# Side-chain substitutions in a minibinder against dephospho-CoA kinase

The surface covered by the binder lies on dephospho-CoA kinase from Ectothiorhodospiraceae, an enzyme of coenzyme A synthesis. It is formed mostly by helices and loops, and it mixes hydrophobic, polar and charged side chains.

Target sequence: MTTSSLPFCVGLTGGIGCGKSTVADAFAHHGIDIIDADLMAREVVKPGTPGLDALIDRFGKGILNPEGALDRQALRTQIFADPKAREQLESILHPLIWTAMRAAHAEVKSPYCIMAIPLLIESGNLNRVNRILVVDCPPELQIQRAMQRDHASREHIEAVLAAQASRKQRLAAADDVLDNSGSHQDLQTKISQLHQQYLQSAALHA

Starting binder, 70 residues: ESKFERIMKNASKRFNLLFKAIQKLDKEEKKKSSSSSSDDVEDFERFIDMLFFELIIFMFLFLSFLRRNQ

Predicted structure:
């Protein structure tokens, strides 16, 4: 089955604090299937999955909390201490998450889908989506929103922004830019317009 | 060198920079944790875990696809 036989897919991304999840929720309100990469990653390592079993087999039961679920802090500590552990984690999780993402894409029931991918530009893997939607807002607004949402200091947010793709790089990679610096009503109007455009693109894709 | 290969080389460099930035934040905050409130420590750990998982799992997923295509 070729890539053109899968539903039309819009990659949704944006820098920290730009409101990617708010935009994803708005598209879901229009009846569009949302494939959330963060949720998919959590699903493949839940208790009882082959993903968690493989992690335990490689890293030991010390990566588990008392309830038998993955202790993300414990895993992070091992990865930060040993560069080889990072490569081993990748080899275990890559096929599981990729398979889950492809399965979700194949099961899309809406006319098109949104793949919410927080590091899409940084990853460079732009050929997995048909179109790139970047949620954008001015840098100072990014900082203020991220501090409030994530309960993180300005210093922490600025360090992340300095390491992420720049606003200029994100805008240059975008097929569409959604400005989320305005009111909720302005955002909903822009999303409704994009939704109509994506319905037309999806019809031509089929 | 193709445009696609150039993008991937830059992404690998950005990935490593972001990974080191997160690792530095984690190390610096651990030195402070004995004097911080438990709520502040929990908030920071949740923030760092979110960044770490987004970075490690998803970037390696997408980079591995390109390694297979050489």
């Amino acid at each position: 089955m070729t890539t053109s036989s899968l539903p039309f897919c819009v990659g949704l991304t944006g820098g920290i604090g730009c409101g990617k999840s708010t935009v994803a929720d708005a598209f879901a309100h229009h009846g569009i299937d949302i494939i959330d990469a963060d949720l998919m990653a959590r699903e493949v390592v839940k208790p009882g999955t082959p993903g968690l079993d493989a992690l335990i087999d490689r890293f030991g039961k010390g990566i588990l909390n008392p309830e038998g679920a993955l202790d993300r802090q414990a895993l992070r500590t091992q990865i930060f201490a040993d560069p080889k552990a990072r490569e081993q984690l990748e080899s275990i999780l890559h096929p599981l998450i990729w398979t889950a993402m492809r399965a979700a894409h194949a099961e899309v029931k809406s006319p098109y889908c949104i793949m919410a991918i927080p590091l899409l530009i940084e990853s460079g893997n732009l050929n997995r989506v048909n179109r790139i939607l970047v949620v954008d807002c001015p840098p100072e607004l990014q900082i203020q929103r991220a501090m409030q949402r994530d309960h993180a200091s300005r210093e922490h947010i600025e360090a992340v922004l300095a390491a992420q793709a720049s606003r200029k790089q994100r805008l240059a990679a975008a097929d569409d830019v959604l400005d989320n610096s305005g009111s909720h009503q302005d955002l909903q109007t822009k999303i409704s317009q994009l939704h109509q455009q994506y319905l037309q693109s999806a019809a031509l894709h089929a | 060198e193709s445009k696609f290969e150039r993008i991937m080389k830059n992404a690998s460099k950005r990935f490593n920079l972001l990974f080191k930035a997160i690792q530095k934040l984690d190390k610096e905050e651990k030195k402070k944790s004995s004097s911080s409130s438990s709520d502040d420590v929990e908030d920071f750990e949740r923030f760092i875990d979110m960044l770490f998982f987004e970075l490690i799992i998803f970037m390696f997923l997408f980079l591995s696809f390109l390694r297979r295509n050489q």

All structures, and all judgements of whether binding rises, falls or holds, come from computation rather than measurement. The starting design cannot be placed on the target with confidence. Each variant is built from, and compared with, the best design so far, called the incumbent. Substitutions are always in the binder.

## Asp150 and the flanking helices

The predicted effect of Met50Lys on binding is strongly positive. Lys50, in the binder's second helix, forms a salt bridge with Asp150 in a target loop, and the complex now has a defined arrangement. This charge pair, which methionine cannot form, probably helps to anchor the binder. The variant becomes the incumbent.

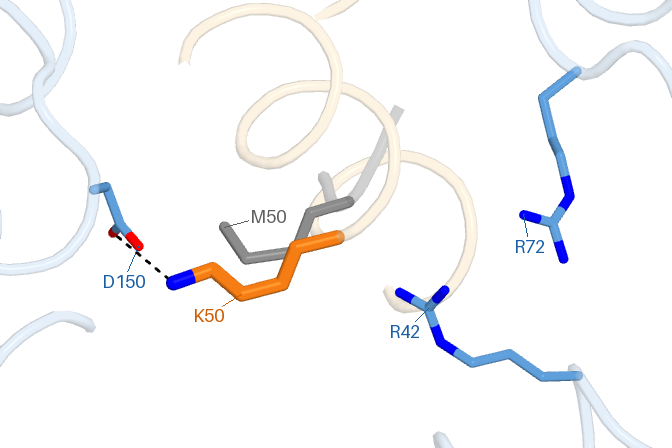
Met50Lys with target Arg42, Arg72 and Asp150; in the close-ups, the old side chain is gray, the new one orange and target residues blue. These views use one predicted model apiece and draw its polar contacts as dashes; some don't hold up in repeat predictions, and the text doesn't count them.

The variant combining Lys30Glu, Phe53Ala and Ile57Val seemingly has far lower predicted affinity than the incumbent, and is discarded. In the incumbent, Lys30 hydrogen-bonds to target Thr77, Phe53 lies against Ala41, Arg42, Val45 and Arg72, and Ile57 meets Ala37, Ala41 and Pro118. The variant has no reliable placement. Removing the large ring is a plausible cause, but no substitution is isolated here.

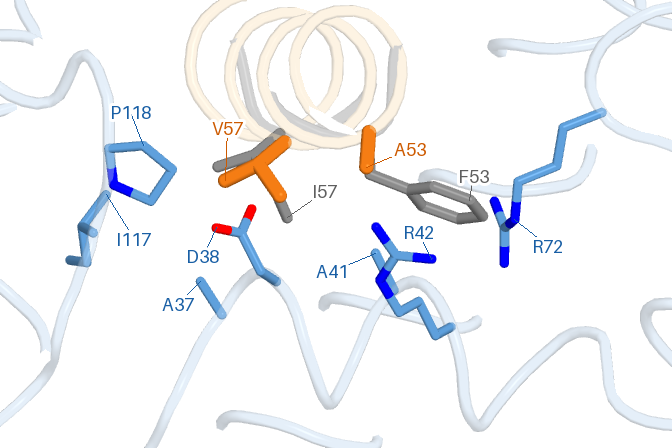
Ile57Val and Phe53Ala, with target Ala37, Ala41, Arg42, Arg72 and Pro118.

Set against the incumbent, the Ala11Arg, Phe19Met and Leu63Glu variant is predicted to bind much more weakly. Arg11 and Glu63 give up their predecessors' contacts with target Ser123 and Glu90, respectively, and Glu63 may be repelled by the latter. Phe19 rests on target Phe80 and Arg86, whereas methionine only grazes Phe80. Binder Asp49 also switches its salt bridge from target Arg42 to Arg76, and hydrogen bonds to target His156 and Gln73 disappear. None of the substitutions is kept.

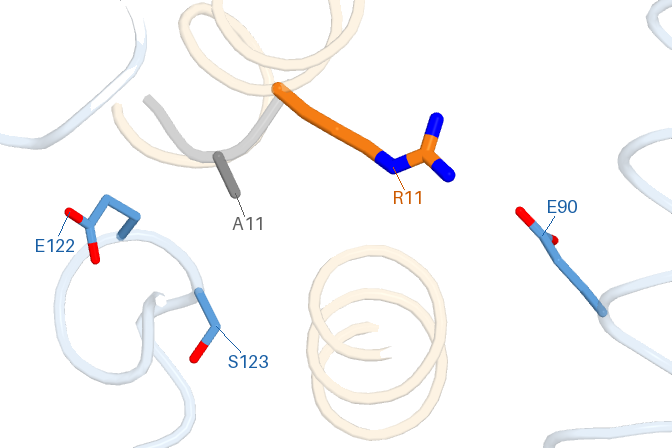
Ala11Arg, with target Glu90, Glu122 and Ser123.

## Along the two binder helices

Phe58Leu has a strongly negative computed effect on binding and is rejected. Either side chain, projecting from the second helix, touches target Leu119, Glu122 and Ser123, so the contacts do not explain the loss. The smaller leucine may fill the space less completely than a flat ring.

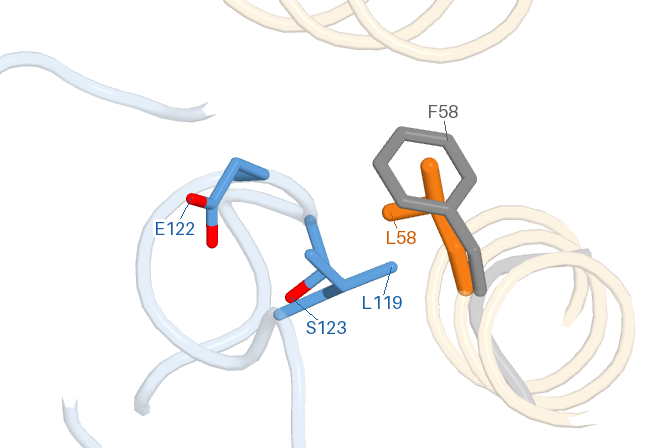
Phe58Leu, with target Leu119, Glu122 and Ser123.

With Leu17Phe, modelled affinity appears lower than the incumbent's, and leucine stays. Both residues reach target Ala163 from the first helix. Elsewhere, binder Arg14 gains a hydrogen bond to the Ala163 backbone and Leu25 meets target Ala159, but binder Glu28 and Glu29 lose their hydrogen bonds to target His156 and Gln73. The bulkier ring may nudge the helix out of position.

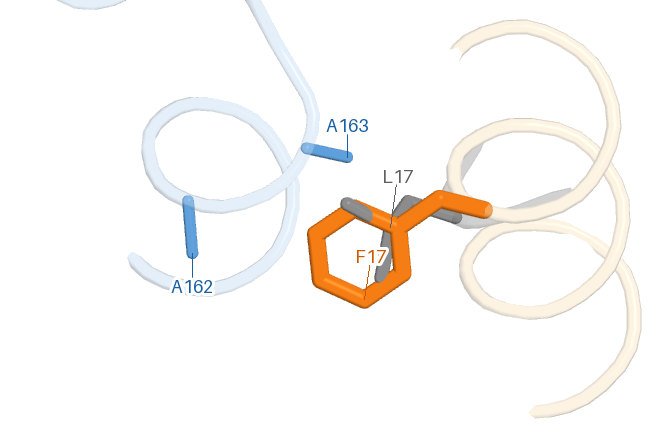
Leu17Phe, with target Ala162 and Ala163.

The Lys50Arg variant is predicted to bind about as well as the incumbent. Arginine preserves the salt bridge with target Asp150, while also lying against the like-charged Arg149. A positive charge seems to matter more here than the exact group carrying it. Lys50 is retained.

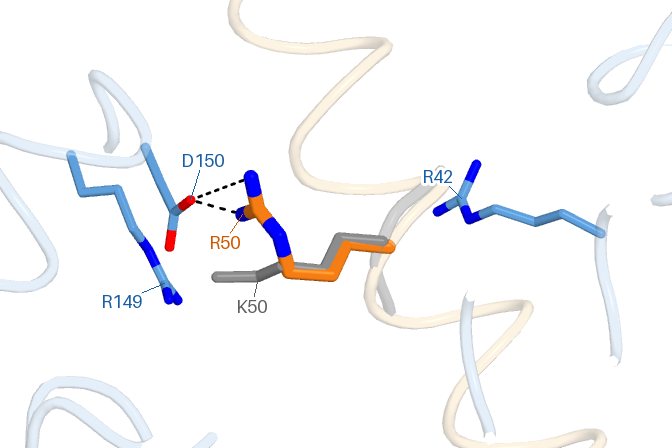
Lys50Arg, with target Arg42, Arg149 and Asp150.

The joint effect of Ile22Val, Ile56Lys and Arg67Leu on predicted binding is strongly negative, and all are dropped. The incumbent's Ile22 contacts target Phe80, Ile56 contacts Leu93, and Arg67 forms a salt bridge with Glu90 and a hydrogen bond with His94. The variant's position is uncertain. Placing a charge against leucine and removing a charge pair could each be costly.

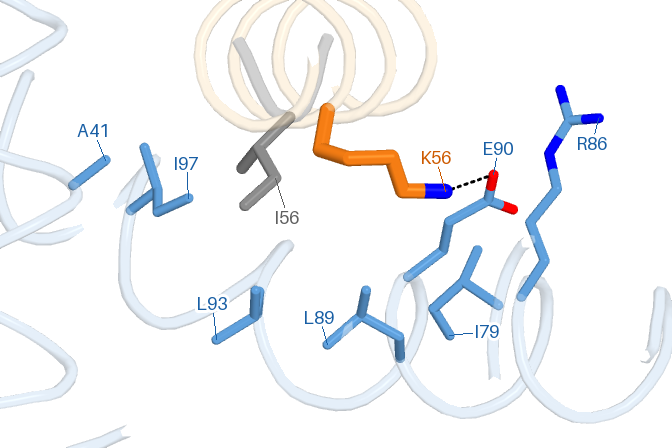
Ile56Lys, with nearby target residues including Ile79, Leu89, Leu93 and Ile97.

Arg14Phe seemingly raises computed affinity above that of the incumbent. From the first helix, arginine touches target Glu122 and Gln164 and hydrogen-bonds to Gln169 and the backbone of Ala162 and Gln164. Phenylalanine forfeits those bonds but lies across Glu122, Ala163, Gln164 and Ala165. Burying a ring may pay better than burying a charged group, which must shed water to make its bonds. This variant becomes the incumbent.

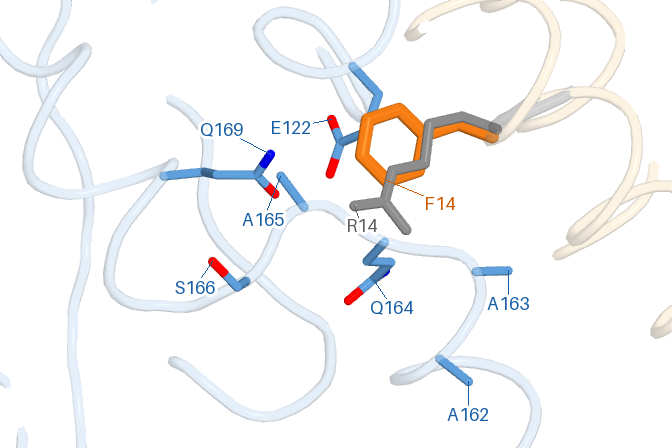
Arg14Phe, with target Glu122, Ala162, Ala163, Gln164, Ala165 and Gln169.

## The Ile117 loop and its surroundings

Compared with the incumbent, the Phe47Val, Lys50Met and Leu61Tyr variant is expected to be a far weaker binder, and is set aside. The incumbent's Phe47 covers target Asp150, Ala152, His156 and Ile157, while Leu61 meets Ile117 and Ser123. Like the starting design, this variant lacks the Lys50 charge and finds no dependable position. That reversal could suffice, so little follows about valine or tyrosine.

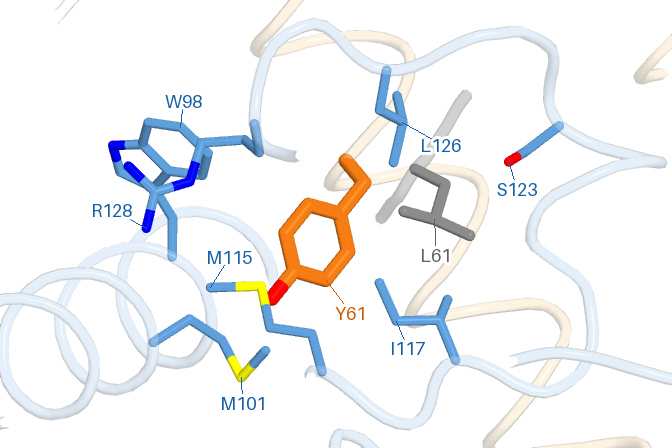
Leu61Tyr, with target Trp98, Met101, Met115, Ile117, Ser123 and Arg128.

Together, Leu17Glu, Phe58Trp and Phe60Pro have a large negative effect on modelled binding. The binder shifts: Glu17 only brushes target Ala163, and Trp58 keeps Leu119 but trades Glu122 and Ser123 for Ala37 and Ile117. Phe60 lies against target His94, Ile97 and Trp98; proline, which tends to distort helices, instead meets Glu90, Leu93 and His94. Despite some new contacts, binder Glu28 and Glu29 lose their polar links to the target. The incumbent stands.

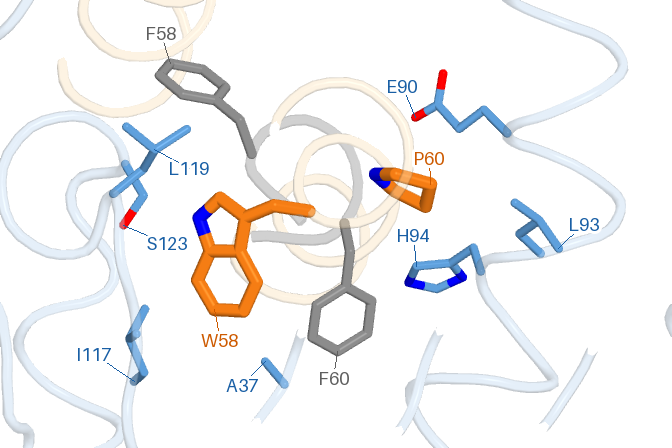
Phe58Trp and Phe60Pro, with target Ala37, Glu90, Leu93, His94, Ile117 and Leu119.

The variant carrying Leu25Phe, Lys31Arg and Leu61Phe appears to have higher predicted affinity than the incumbent. Phe25 extends the contact with target His156 to Ala159 and Val160. Phe61 keeps target Ile117 and a backbone hydrogen bond to Asn125, leaves Ser123, and adds packing against Met101, Asn125 and Arg128. Position 31 has no persistent contact before or after, while binder Glu29 and Glu45 gain contacts with target Gln73. Broader coverage by the rings is a likely explanation, although their contributions cannot be separated. All three substitutions enter the incumbent.

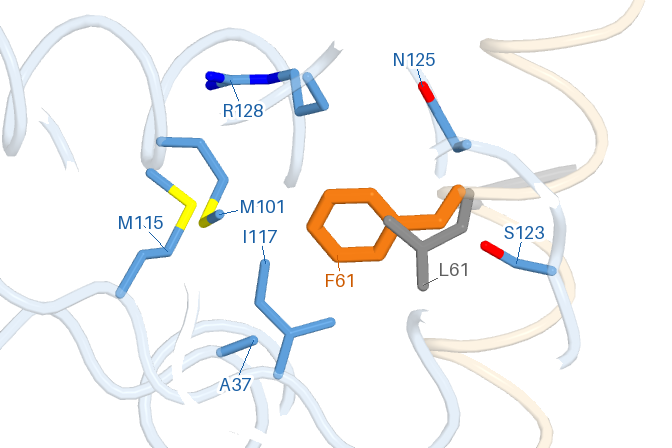
Leu61Phe, with target Met101, Met115, Ile117, Ser123, Asn125 and Arg128.

Against this updated incumbent, Phe58Leu gives a much weaker predicted binder and is again rejected. Target Leu119, Glu122 and Ser123 remain its neighbours, but binder Glu29 and Glu45 lose packing against target Gln73, as does Asp49 against Arg72. The repeated result suggests that the phenylalanine ring helps to seat the binder.

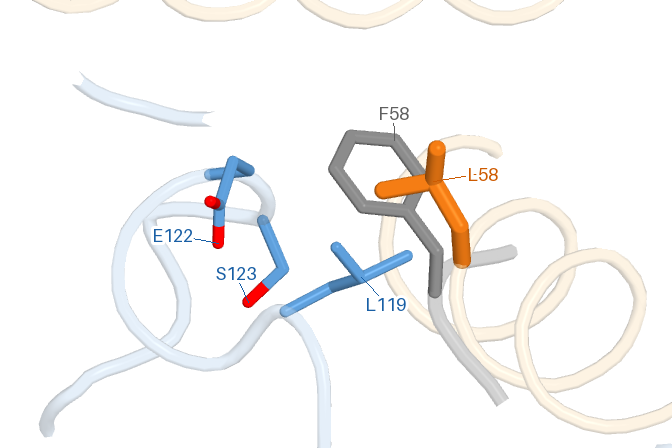
Phe58Leu, with target Leu119, Glu122 and Ser123.

The computed effect of Ile57Val alone is about neutral, and isoleucine stays. The shorter valine keeps target Ala37 and Pro118 but no longer reaches Ala41, and binder Glu29 loses packing against target Gln73. This tolerance suggests that the earlier loss with Ile57Val owes more to Phe53Ala or Lys30Glu, though the background differs.

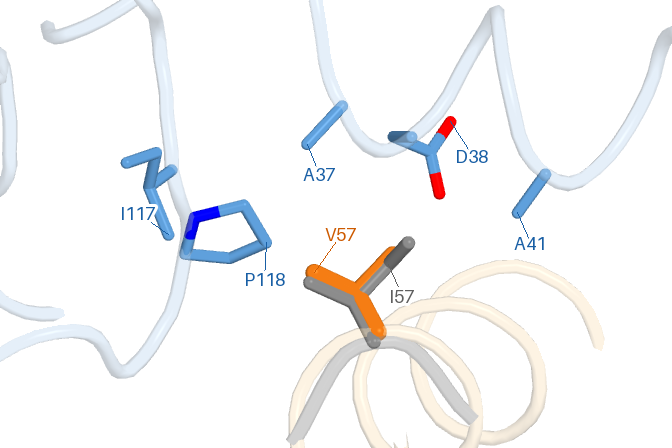
Ile57Val, with target Ala37, Asp38, Ala41, Ile117 and Pro118.

## Acidic binder positions and their partners

With Leu17Phe, Glu28Asp and Glu54Asn, predicted affinity seems far below the incumbent's, and the variant is discarded. In the incumbent, Leu17 touches target Ala163, Glu28 hydrogen-bonds to His156, and Glu54 rests against Pro118. The variant cannot be positioned reliably. Leu17Phe is unfavorable alone in an earlier background, and shortening the glutamates may further limit their reach.

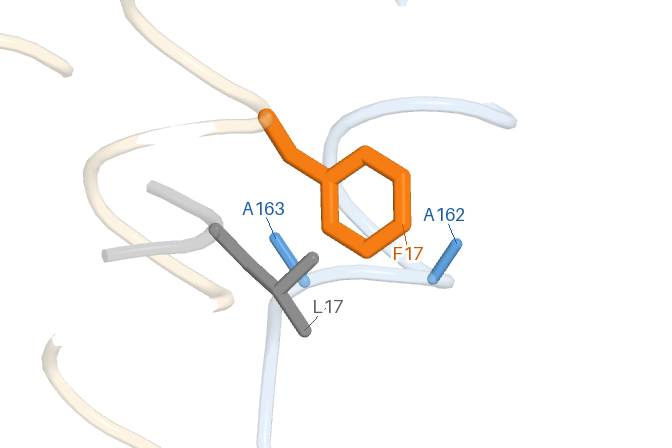
Leu17Phe, with target Ala162 and Ala163.

The Asp26His, Ile48Val and Phe53Ile variant is modelled as a far weaker binder than the incumbent and is not adopted. Asp26 forms a salt bridge with target Arg76 and touches Phe80, Ile48 also lies against Arg76, and Phe53 covers the patch around Val45. With all three changed, no trustworthy arrangement emerges, and this variant alone cannot apportion the loss.

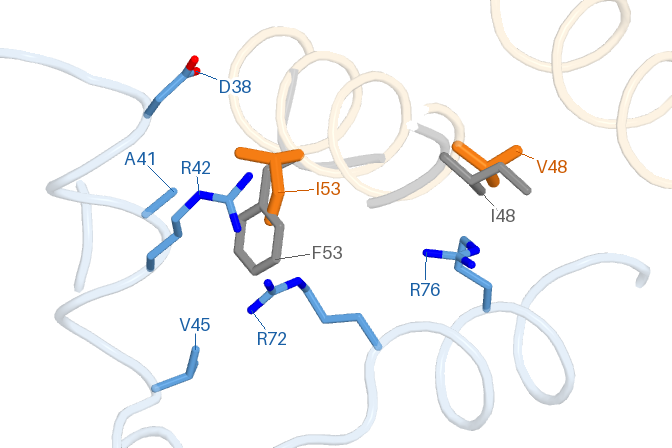
Phe53Ile and Ile48Val, with target Ala41, Arg42, Val45, Arg72 and Arg76.

Asp43Tyr has an essentially neutral predicted effect, and aspartate is retained. Both side chains reach from the second helix to His151 in a target loop. The ring finds no additional partner, suggesting that this position depends little on charge or size.

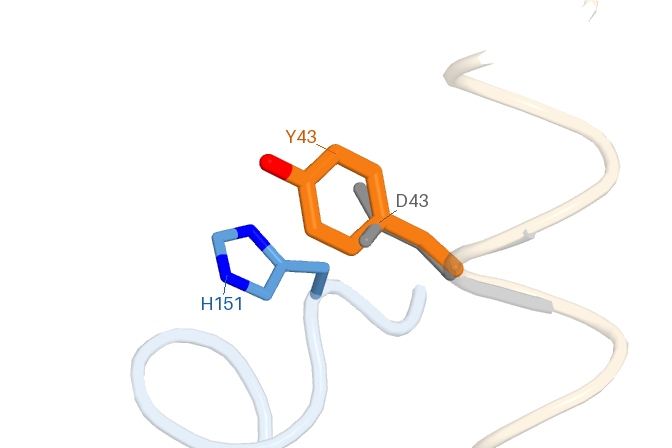
Asp43Tyr, with target His151.

Asp26His alone seemingly lowers computed affinity far below the incumbent's, and is rejected. Histidine, larger and mostly uncharged, cannot reproduce the salt bridge from the first helix to target Arg76, and the binder's placement becomes uncertain. Losing this pair may therefore be enough to explain the earlier variant containing Asp26His.

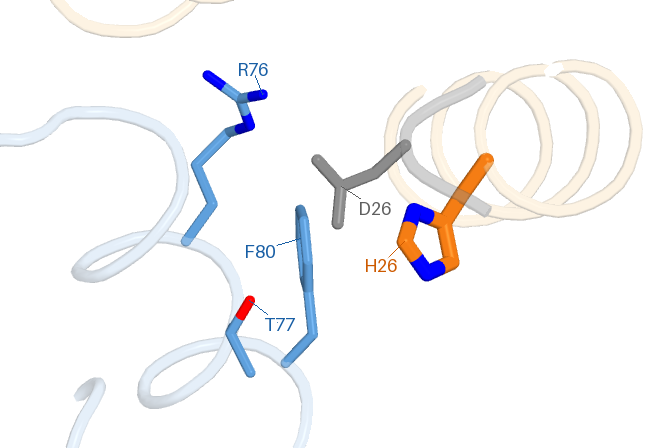
Asp26His, laid onto the earlier design's pose, with target Arg76, Thr77 and Phe80.

Set against the incumbent, Glu54Gln is expected to be a roughly equivalent binder. Glutamine preserves the contact with target Pro118, although binder Glu29 loses packing against target Gln73. The charge at position 54 appears dispensable when the side chain keeps its length. Glu54 stays.

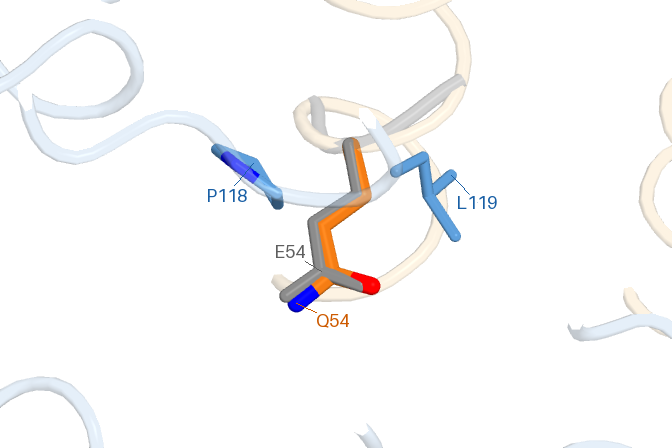
Glu54Gln, with target Pro118 and Leu119.

## The whole interface

The best design carries Arg14Phe, Leu25Phe, Lys31Arg, Met50Lys and Leu61Phe. It has a confidently modelled interface and is predicted to bind far better than the starting design.

Final sequence: ESKFERIMKNASKFFNLLFKAIQKFDKEEKRKSSSSSSDDVEDFERFIDKLFFELIIFMFFFLSFLRRNQ

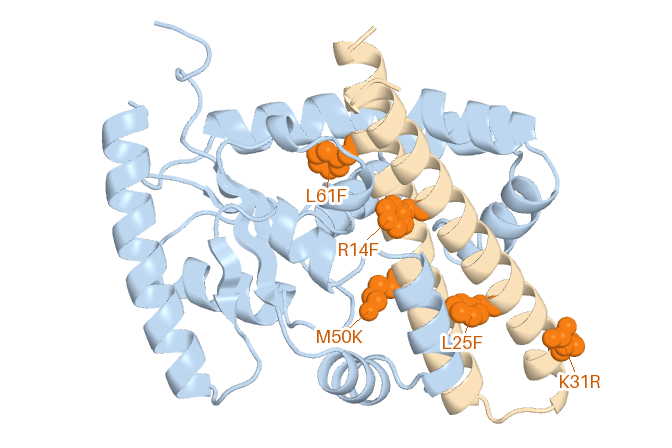
The final complex, with the target pale blue, the binder pale orange and side chains that differ from the start as orange spheres.

The predictions favor a broad hydrophobic face held by specific charge pairs. Binder position 50 needs lysine or arginine opposite target Asp150, and position 26 favors aspartate opposite Arg76. Phenylalanine is preferred to leucine at 58, against the target's Leu119 loop, and to arginine at 14, beside Gln164. Phenylalanines at 25 and 61 are supported only as part of a combination. Binder Phe19, Phe47, Phe53, Ile56, Phe60 and Arg67 also line the interface and seem worth preserving, although none is tested alone.

The predictions tolerate tyrosine at binder position 43, glutamine at 54 and valine at 57, without clear gain. They argue against methionine at 50, histidine at 26, leucine at 58 and phenylalanine at 17. More tentatively, they disfavor proline within the second helix and new charges at hydrophobic contact positions.